An arginine on one helix of YhcF, a GntR-family DNA-binding transcriptional regulator from Actinomycetes, stood out at this site: glutamates, a tyrosine and an isoleucine from the starting 64-residue minibinder all converged on it. Nothing was measured at the bench; the structures and all effects on binding are a model's predictions.

Target: MIITVDPRSYLPPFEQVRDQIRGRVGTGELPVGSRLPPVRRLAADLGVAPNTVARAYRELEREGVLDGRGARGTFVAAPPQQPERTAEPPASGEPGGDVRNSVRDLVRRARDTGMDRAAVLALVSREWDAASVTAGEEHR

Starting design: SRRLKRGYEEYYDADTYVAIEYEYYEDENGNEDKLVSERAYYYEYNSSTGRYEYVYVFYYYYDQ

Predicted starting complex, target first:
């Protein structure tokens, strides 16, 4: 299993590990019944702290993607539900492409928690205003 | 003849703690060769109690 952690990403390492495992289960690259590596071993292979891997495995277990079998280990339980489709991928080379990806992730997570469009927009506005005050700028 | 060795490691950050016990055999050069078992005890920080609280243990056993 090849997973890469980008330390320069704004996504925490445990989210990168979690999301990549979830994706490989969803595509069938990690088939149902596959046995995941021990926490310490995978952490060493990825160059991350073992608690990063443990957190990722635990979140996937809570989601039903992985299944703990006690002394036998941790196994792929079932593919995750197909996530909501994005309308289209961002065009290659667009200005702010990395920012667009961040916004897509924010919207997906917010919708998963039950926030509607108005609530998401209000949150973004508040964070913009907070960052402007911190940077000595005033929104609006 | 091969001898069973034991290892122990702890890792912390602001949100999580893990304690890992593991057993292995050494190769002829004294390096870790074959993992026999691992237990990773996982905790999450609870800001309401100010403590890391036990959540789950990840077991892994070879050849059993």
């Amino acid at each position: 299993m090849i997973i890469t952690v980008d330390p320069r990403s704004y996504l925490p390492p445990f989210e990168q590990v979690r999301d990549q495992i979830r994706g490989r289960v969803g595509t069938g690259e990690l088939p149902v019944g596959s046995r995941l590596p021990p926490v310490r071993r995978l952490a060493a292979d990825l160059g991350v702290a073992p608690n990063t891997v443990a957190r990722a495995y635990r979140e996937l277990e809570r989601e039903g993607v992985l299944d703990g079998r006690g002394a036998r280990g941790t196994f792929v339980a079932a593919p995750p539900q197909q996530p909501e489709r994005t309308a289209e991928p961002p065009a290659s080379g667009e200005p702010g492409g990395d920012v667009r990806n961040s916004v897509r992730d924010l919207v997906r997570r917010a919708r998963d928690t039950g926030m509607d469009r108005a609530a998401v927009l209000a949150l973004v506005s508040r964070e913009w205003d907070a960052a402007s005050v911190t940077a000595g700028e005033e929104h609006r | 003849s091969r001898r069973l060795k034991r290892g122990y490691e702890e890792y912390y950050d602001a949100d999580t703690y893990v304690a890992i016990e593991y057993e292995y055999y050494e190769d002829e050069n004294g390096n870790e060769d074959k993992l026999v078992s691992e237990r990773a005890y996982y905790y999450e920080y609870n800001s309401s109690t100010g403590r890391y609280e036990y959540v789950y243990v990840f077991y892994y056993y070879y050849d059993q």

That arginine was target R40. The binder's four strands also covered target P38 and V39 beside it, and the helix running from P50 to R62.

## Variant 1: Y42→K

Y42→K was predicted to diminish binding sharply relative to the starting design. The tyrosine, on the binder's third strand, had rested against target A54, R55 and R58. The lysine variant could not be placed reliably, perhaps because it traded a broad ring for a positive charge between two arginines.

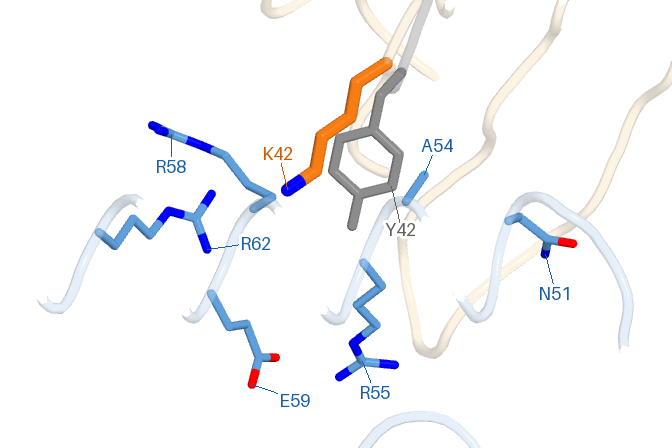
Y42→K laid onto the earlier pose, with the old side chain gray, the new one orange, and target residues including A54, R55 and R58 blue. In every panel, a dashed line is a polar contact in that particular model; the text counts only contacts that most of the models share.

## Variant 2: E38→R + Y60→F

With E38→R + Y60→F, the design was far less likely to bind, by the model. Binder E38, on the third strand, had hydrogen-bonded to the backbone of target V39 and R40, while Y60, on the fourth, lay against target R35, P37 and P38. No convincing complex emerged. Arginine cannot accept hydrogen bonds as glutamate does, though either change could have been responsible.

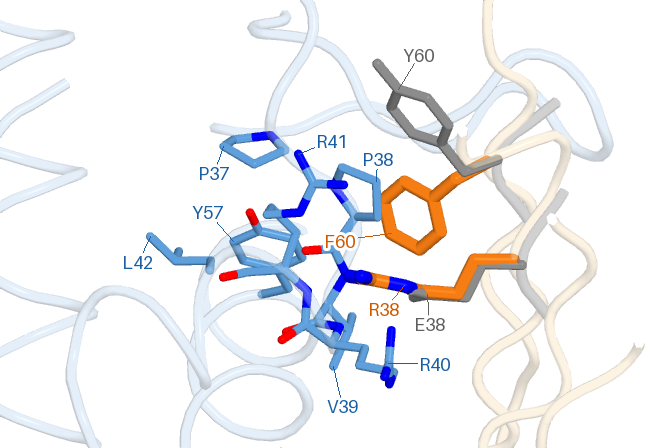
E38→R + Y60→F laid onto the earlier pose, near target P37, P38, V39 and R40.

## Variant 3: T16→H

T16→H was expected to hurt badly. This second-strand threonine had hydrogen-bonded to target N51 and leaned on R55. With histidine the binder's position became uncertain, suggesting that the larger ring could not stand in for a compact hydroxyl side chain.

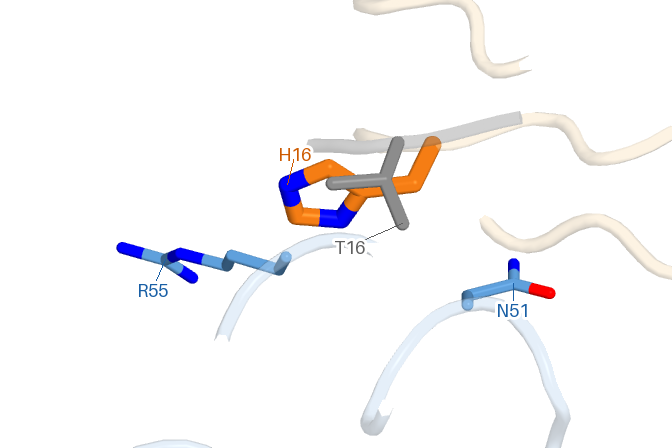
T16→H beside target N51 and R55.

## Variant 4: Y12→M + R51→E

Y12→M + R51→E was predicted to boost binding, and this variant became the current lead. Binder position 12, on the first strand, only grazed target N51 before and after, and position 51, on the fourth, made no lasting contact.

Elsewhere, binder Y11 and T16 gained backbone hydrogen bonds to target N51, and binder Y62 met target P38. Binder D13 lost its bond to target N51, and T16 its packing against target R55. A more negative binder might suit this arginine-rich surface, but neither change was tried alone.

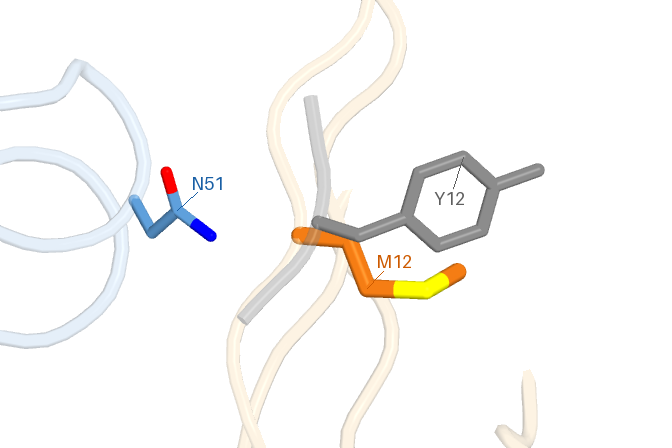
Y12→M near target N51, with the old binder laid onto the new pose.

## Variant 5: F58→G + Y60→L

The F58→G + Y60→L variant was expected to be a much weaker binder than the current lead. Binder F58 had nestled among target V39, A54, Y57 and R58, and binder Y60 had by now added a hydrogen bond to target R35. The model found no dependable arrangement. Removing both rings probably cost too much packing, and glycine may also have loosened the fourth strand.

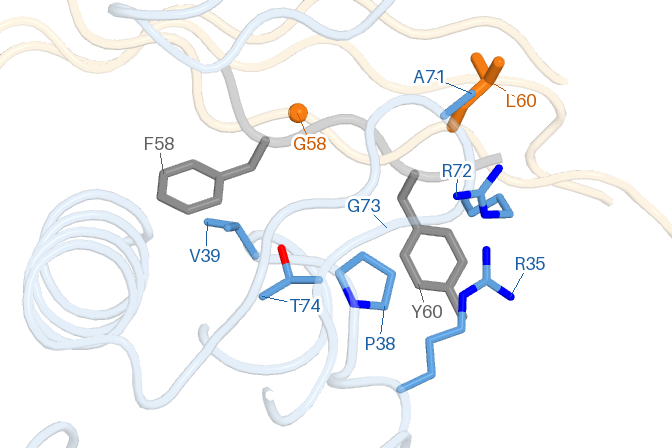
F58→G + Y60→L laid onto the earlier pose, near target R35, P38 and V39.

## Variant 6: F58→D

F58→D alone was predicted to diminish binding severely. The ring's contacts with target V39, A54, Y57 and R58 gave way to an unresolved complex. Even with an arginine nearby, this largely nonpolar patch was presumably a costly place to bury a short carboxylate.

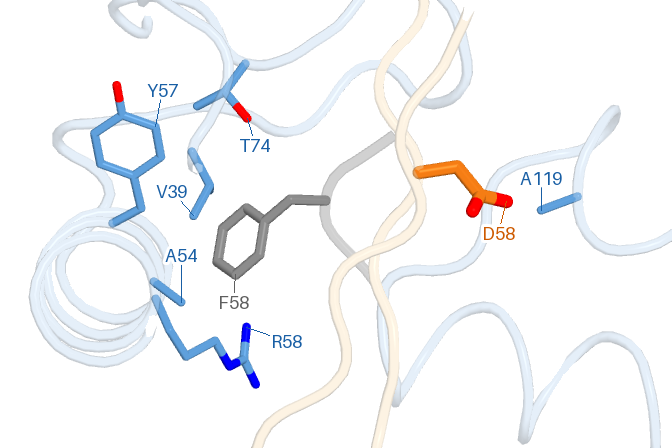
F58→D laid onto the earlier pose, among target V39, A54, Y57 and R58.

## Variant 7: V18→Y + E32→Q

By the model, V18→Y + E32→Q left the design much less likely to bind. Binder V18, on the second strand, had touched target P50, and E32, in a binder loop, had formed a salt bridge with target R40. The variant had no trustworthy placement; crowding by tyrosine, the lost charge, or both could explain that.

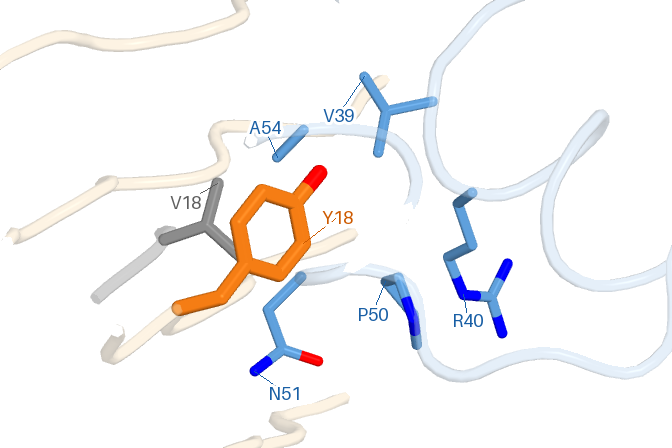
V18→Y near target P50, N51 and A54.

## Variant 8: Y59→I

Y59→I was expected to hurt considerably. Isoleucine lay against target G70 and A71 as the fourth-strand tyrosine had, but the binder shifted, and its Y11 and T16 lost their backbone hydrogen bonds to target N51. A branched side chain may have seated the sheet differently from a flat ring.

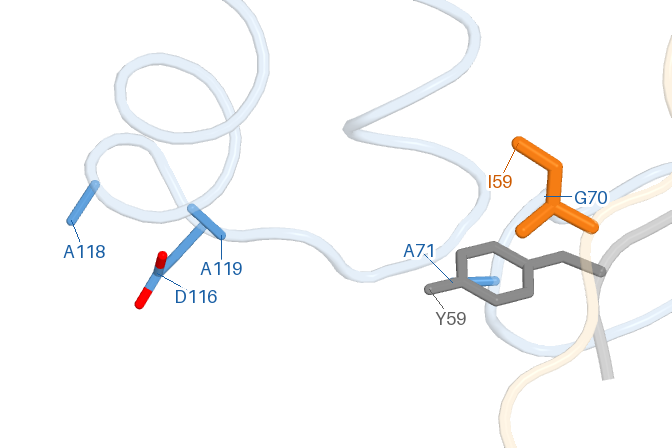
Y59→I against target G70 and A71.

## Variant 9: Y61→D

The Y61→D variant was expected to be a stronger binder and took over as the current lead. This fourth-strand position kept its backbone hydrogen bonds to target R35 and A71, while giving up the ring's packing against A71. The backbone seemed to be what mattered, and a negative charge near target R35 may have helped, although no salt bridge appeared.

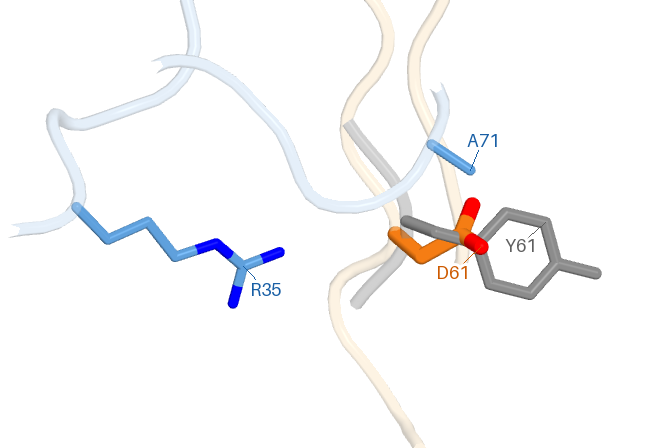
Y61→D beside target R35 and A71.

## Variant 10: D15→N

D15→N was predicted to leave binding about the same and was not kept. The binder's loop aspartate had formed a salt bridge with target R55, which asparagine only brushed. That ion pair apparently contributed little, as is common where water competes for the charges.

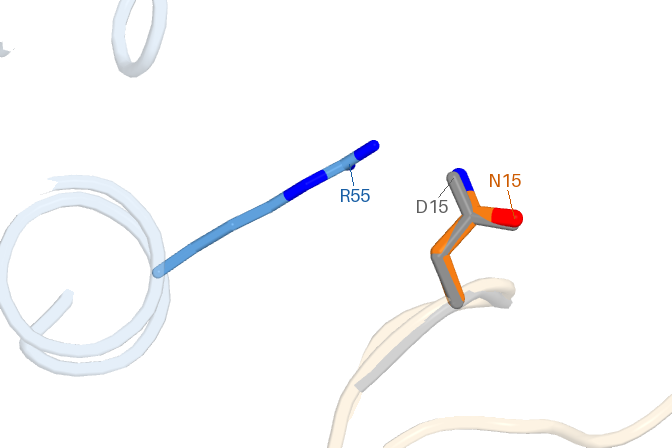
D15→N beside target R55.

## Variant 11: Y42→F

Y42→F was expected neither to help nor to hurt, so tyrosine stayed. Phenylalanine covered the same target residues, A54, R55 and R58. Taken with the lysine variant, this suggested that the ring did the work and the hydroxyl was dispensable.

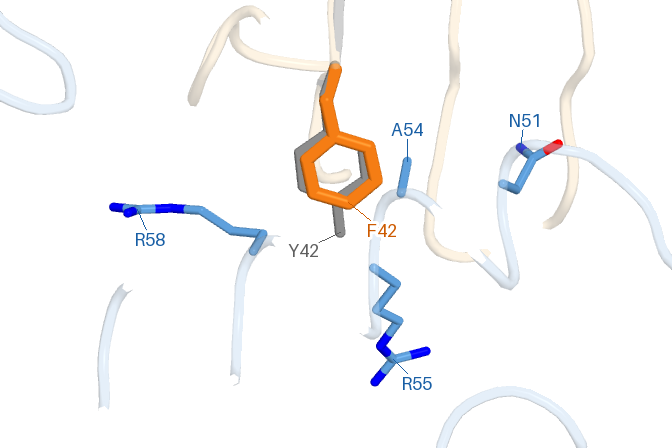
Y42→F against target A54, R55 and R58, with the old binder laid onto the new pose.

## Variant 12: L35→D + V57→T

L35→D + V57→T made the design more likely to bind, by the model, and both changes joined the current lead. Binder L35, on the third strand, had scarcely reached target R40; the aspartate held no consistent contact, nor did either residue at fourth-strand position 57.

Binder D13 regained its hydrogen bond to target N51 as the backbone bonds from Y11 and T16 disappeared. Binder E38 settled against target P38, and binder Y59 left target A71. These exchanges did not clearly explain the gain, though added negative charge was again a possibility.

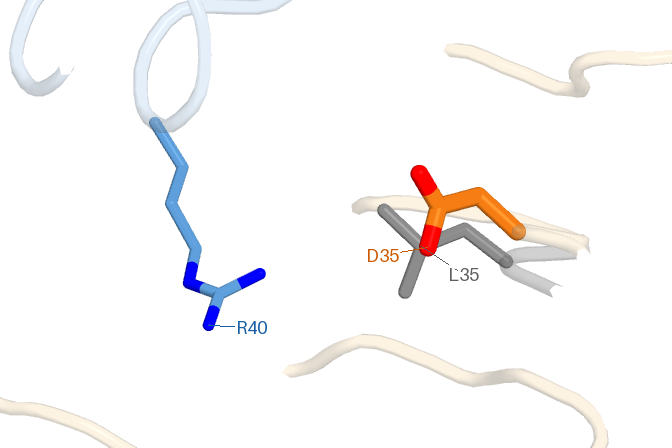
L35→D near target R40.

## Variant 13: F58→M

F58→M was predicted to diminish binding. Methionine retained target A54, Y57 and R58 but missed V39. Contacts of binder Y56 and Y59 rearranged, and binder E9 stopped packing against target R40. A flexible hydrophobic chain seemed only a partial substitute for the ring.

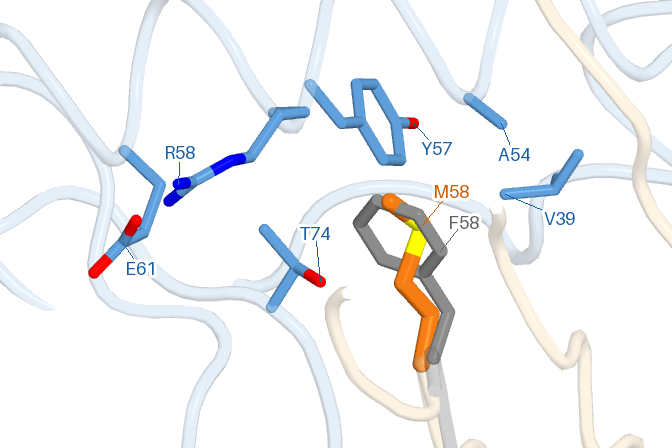
F58→M among target V39, A54, Y57 and R58.

## Variant 14: E44→D + F58→I

E44→D + F58→I was expected to give a weaker binder. The shorter third-strand acid moved its salt bridge from target R62 to R58, while isoleucine kept target V39, A54 and Y57 but lost R58. Binder Y22 also lost its hydrogen bond to target R40. Incomplete coverage of the patch was plausible, but the acid's share could not be separated.

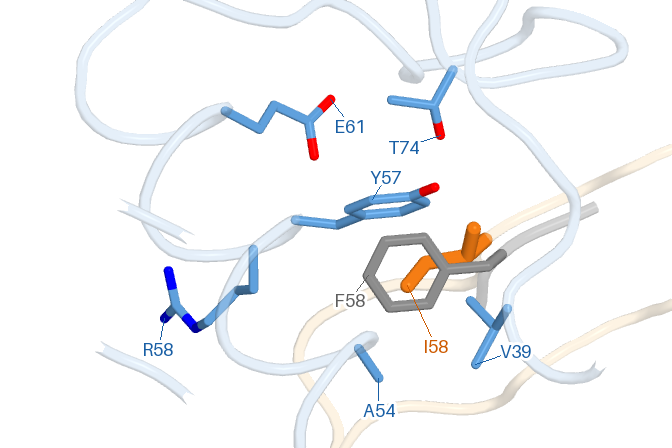
F58→I among target V39, A54, Y57 and R58.

## Variant 15: Y22→G + Y60→F

Y22→G + Y60→F was expected to hurt greatly. Glycine removed the second-strand tyrosine's hydrogen bond and packing with target R40. Binder F60 left target R35 and spread across L36, P37, P38, V39, Y57 and T74, while binder D61 lost hold of target A71. The new packing apparently could not offset these losses, though neither change was isolated.

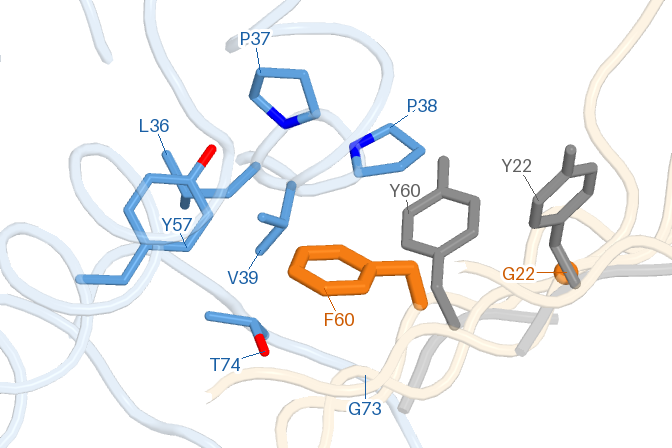
Y22→G + Y60→F, with target L36, P37, P38, V39, Y57 and T74.

## Variant 16: E32→W

With E32→W, the design was about as likely to bind, by the model, and the current lead stood. The loop glutamate by now only skimmed target R40, and tryptophan found no regular partner. Backbone bonds from binder Y11 and T16 replaced that of D13 at target N51. This loop position appeared peripheral.

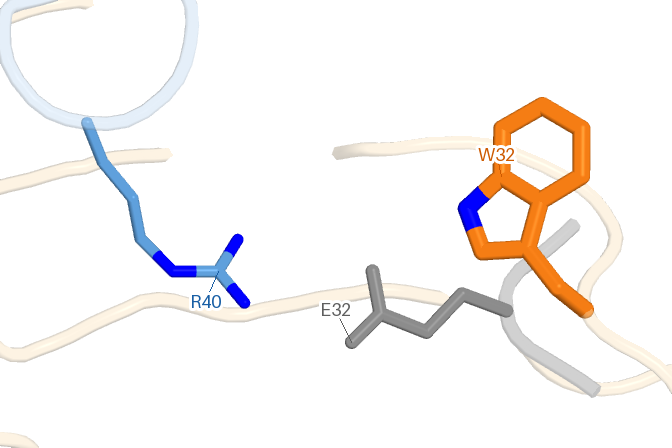
E32→W near target R40.

## Variant 17: E38→R + F58→Y

E38→R + F58→Y was predicted to diminish binding drastically. Binder E38 had gripped the backbone of target V39 and R40, with F58 covering the adjacent patch, and the variant could not be positioned with any certainty. Both variants carrying E38→R fared this way, casting suspicion on the charge reversal, although the added hydroxyl might also have interfered.

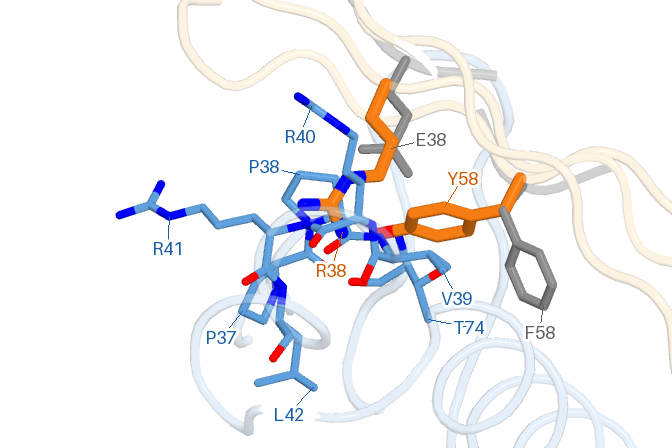
E38→R + F58→Y laid onto the earlier pose, near target P38, V39 and R40.

## The final design

The best design was variant 12, which carried Y12→M + L35→D + R51→E + V57→T + Y61→D and was expected to be a much stronger binder than the start.

Final design: SRRLKRGYEEYMDADTYVAIEYEYYEDENGNEDKDVSERAYYYEYNSSTGEYEYVYTFYYDYDQ

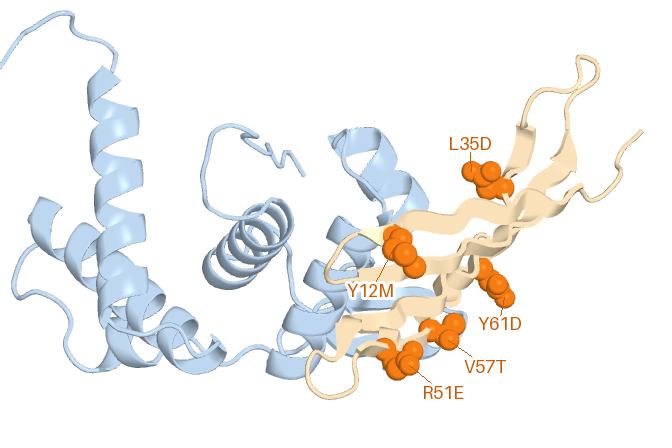
The final complex, with the target pale blue, the binder pale orange and side chains that differ from the start as orange spheres.

## What this target wants

The predictions favored a sheet presenting aromatic rings to the target helix: phenylalanine at binder position 58, spanning target V39, A54, Y57 and R58, and tyrosine or phenylalanine at binder position 42. They also favored binder T16 beside target N51 and binder Y59 against target G70. Binder E38 and Y22 at target R40, V18 at target P50, and Y60 at target R35 looked worth preserving, though that evidence came only from paired changes.

Every predicted improvement added an acid, at binder position 35, 51 or 61, with only the last tried alone. Charge was not uniformly important, since binder D15 and E32 could be replaced with little effect. The predictions argued against putting positive side chains next to the target's arginines, adding bulk near target P50 and N51, and stripping away the central rings.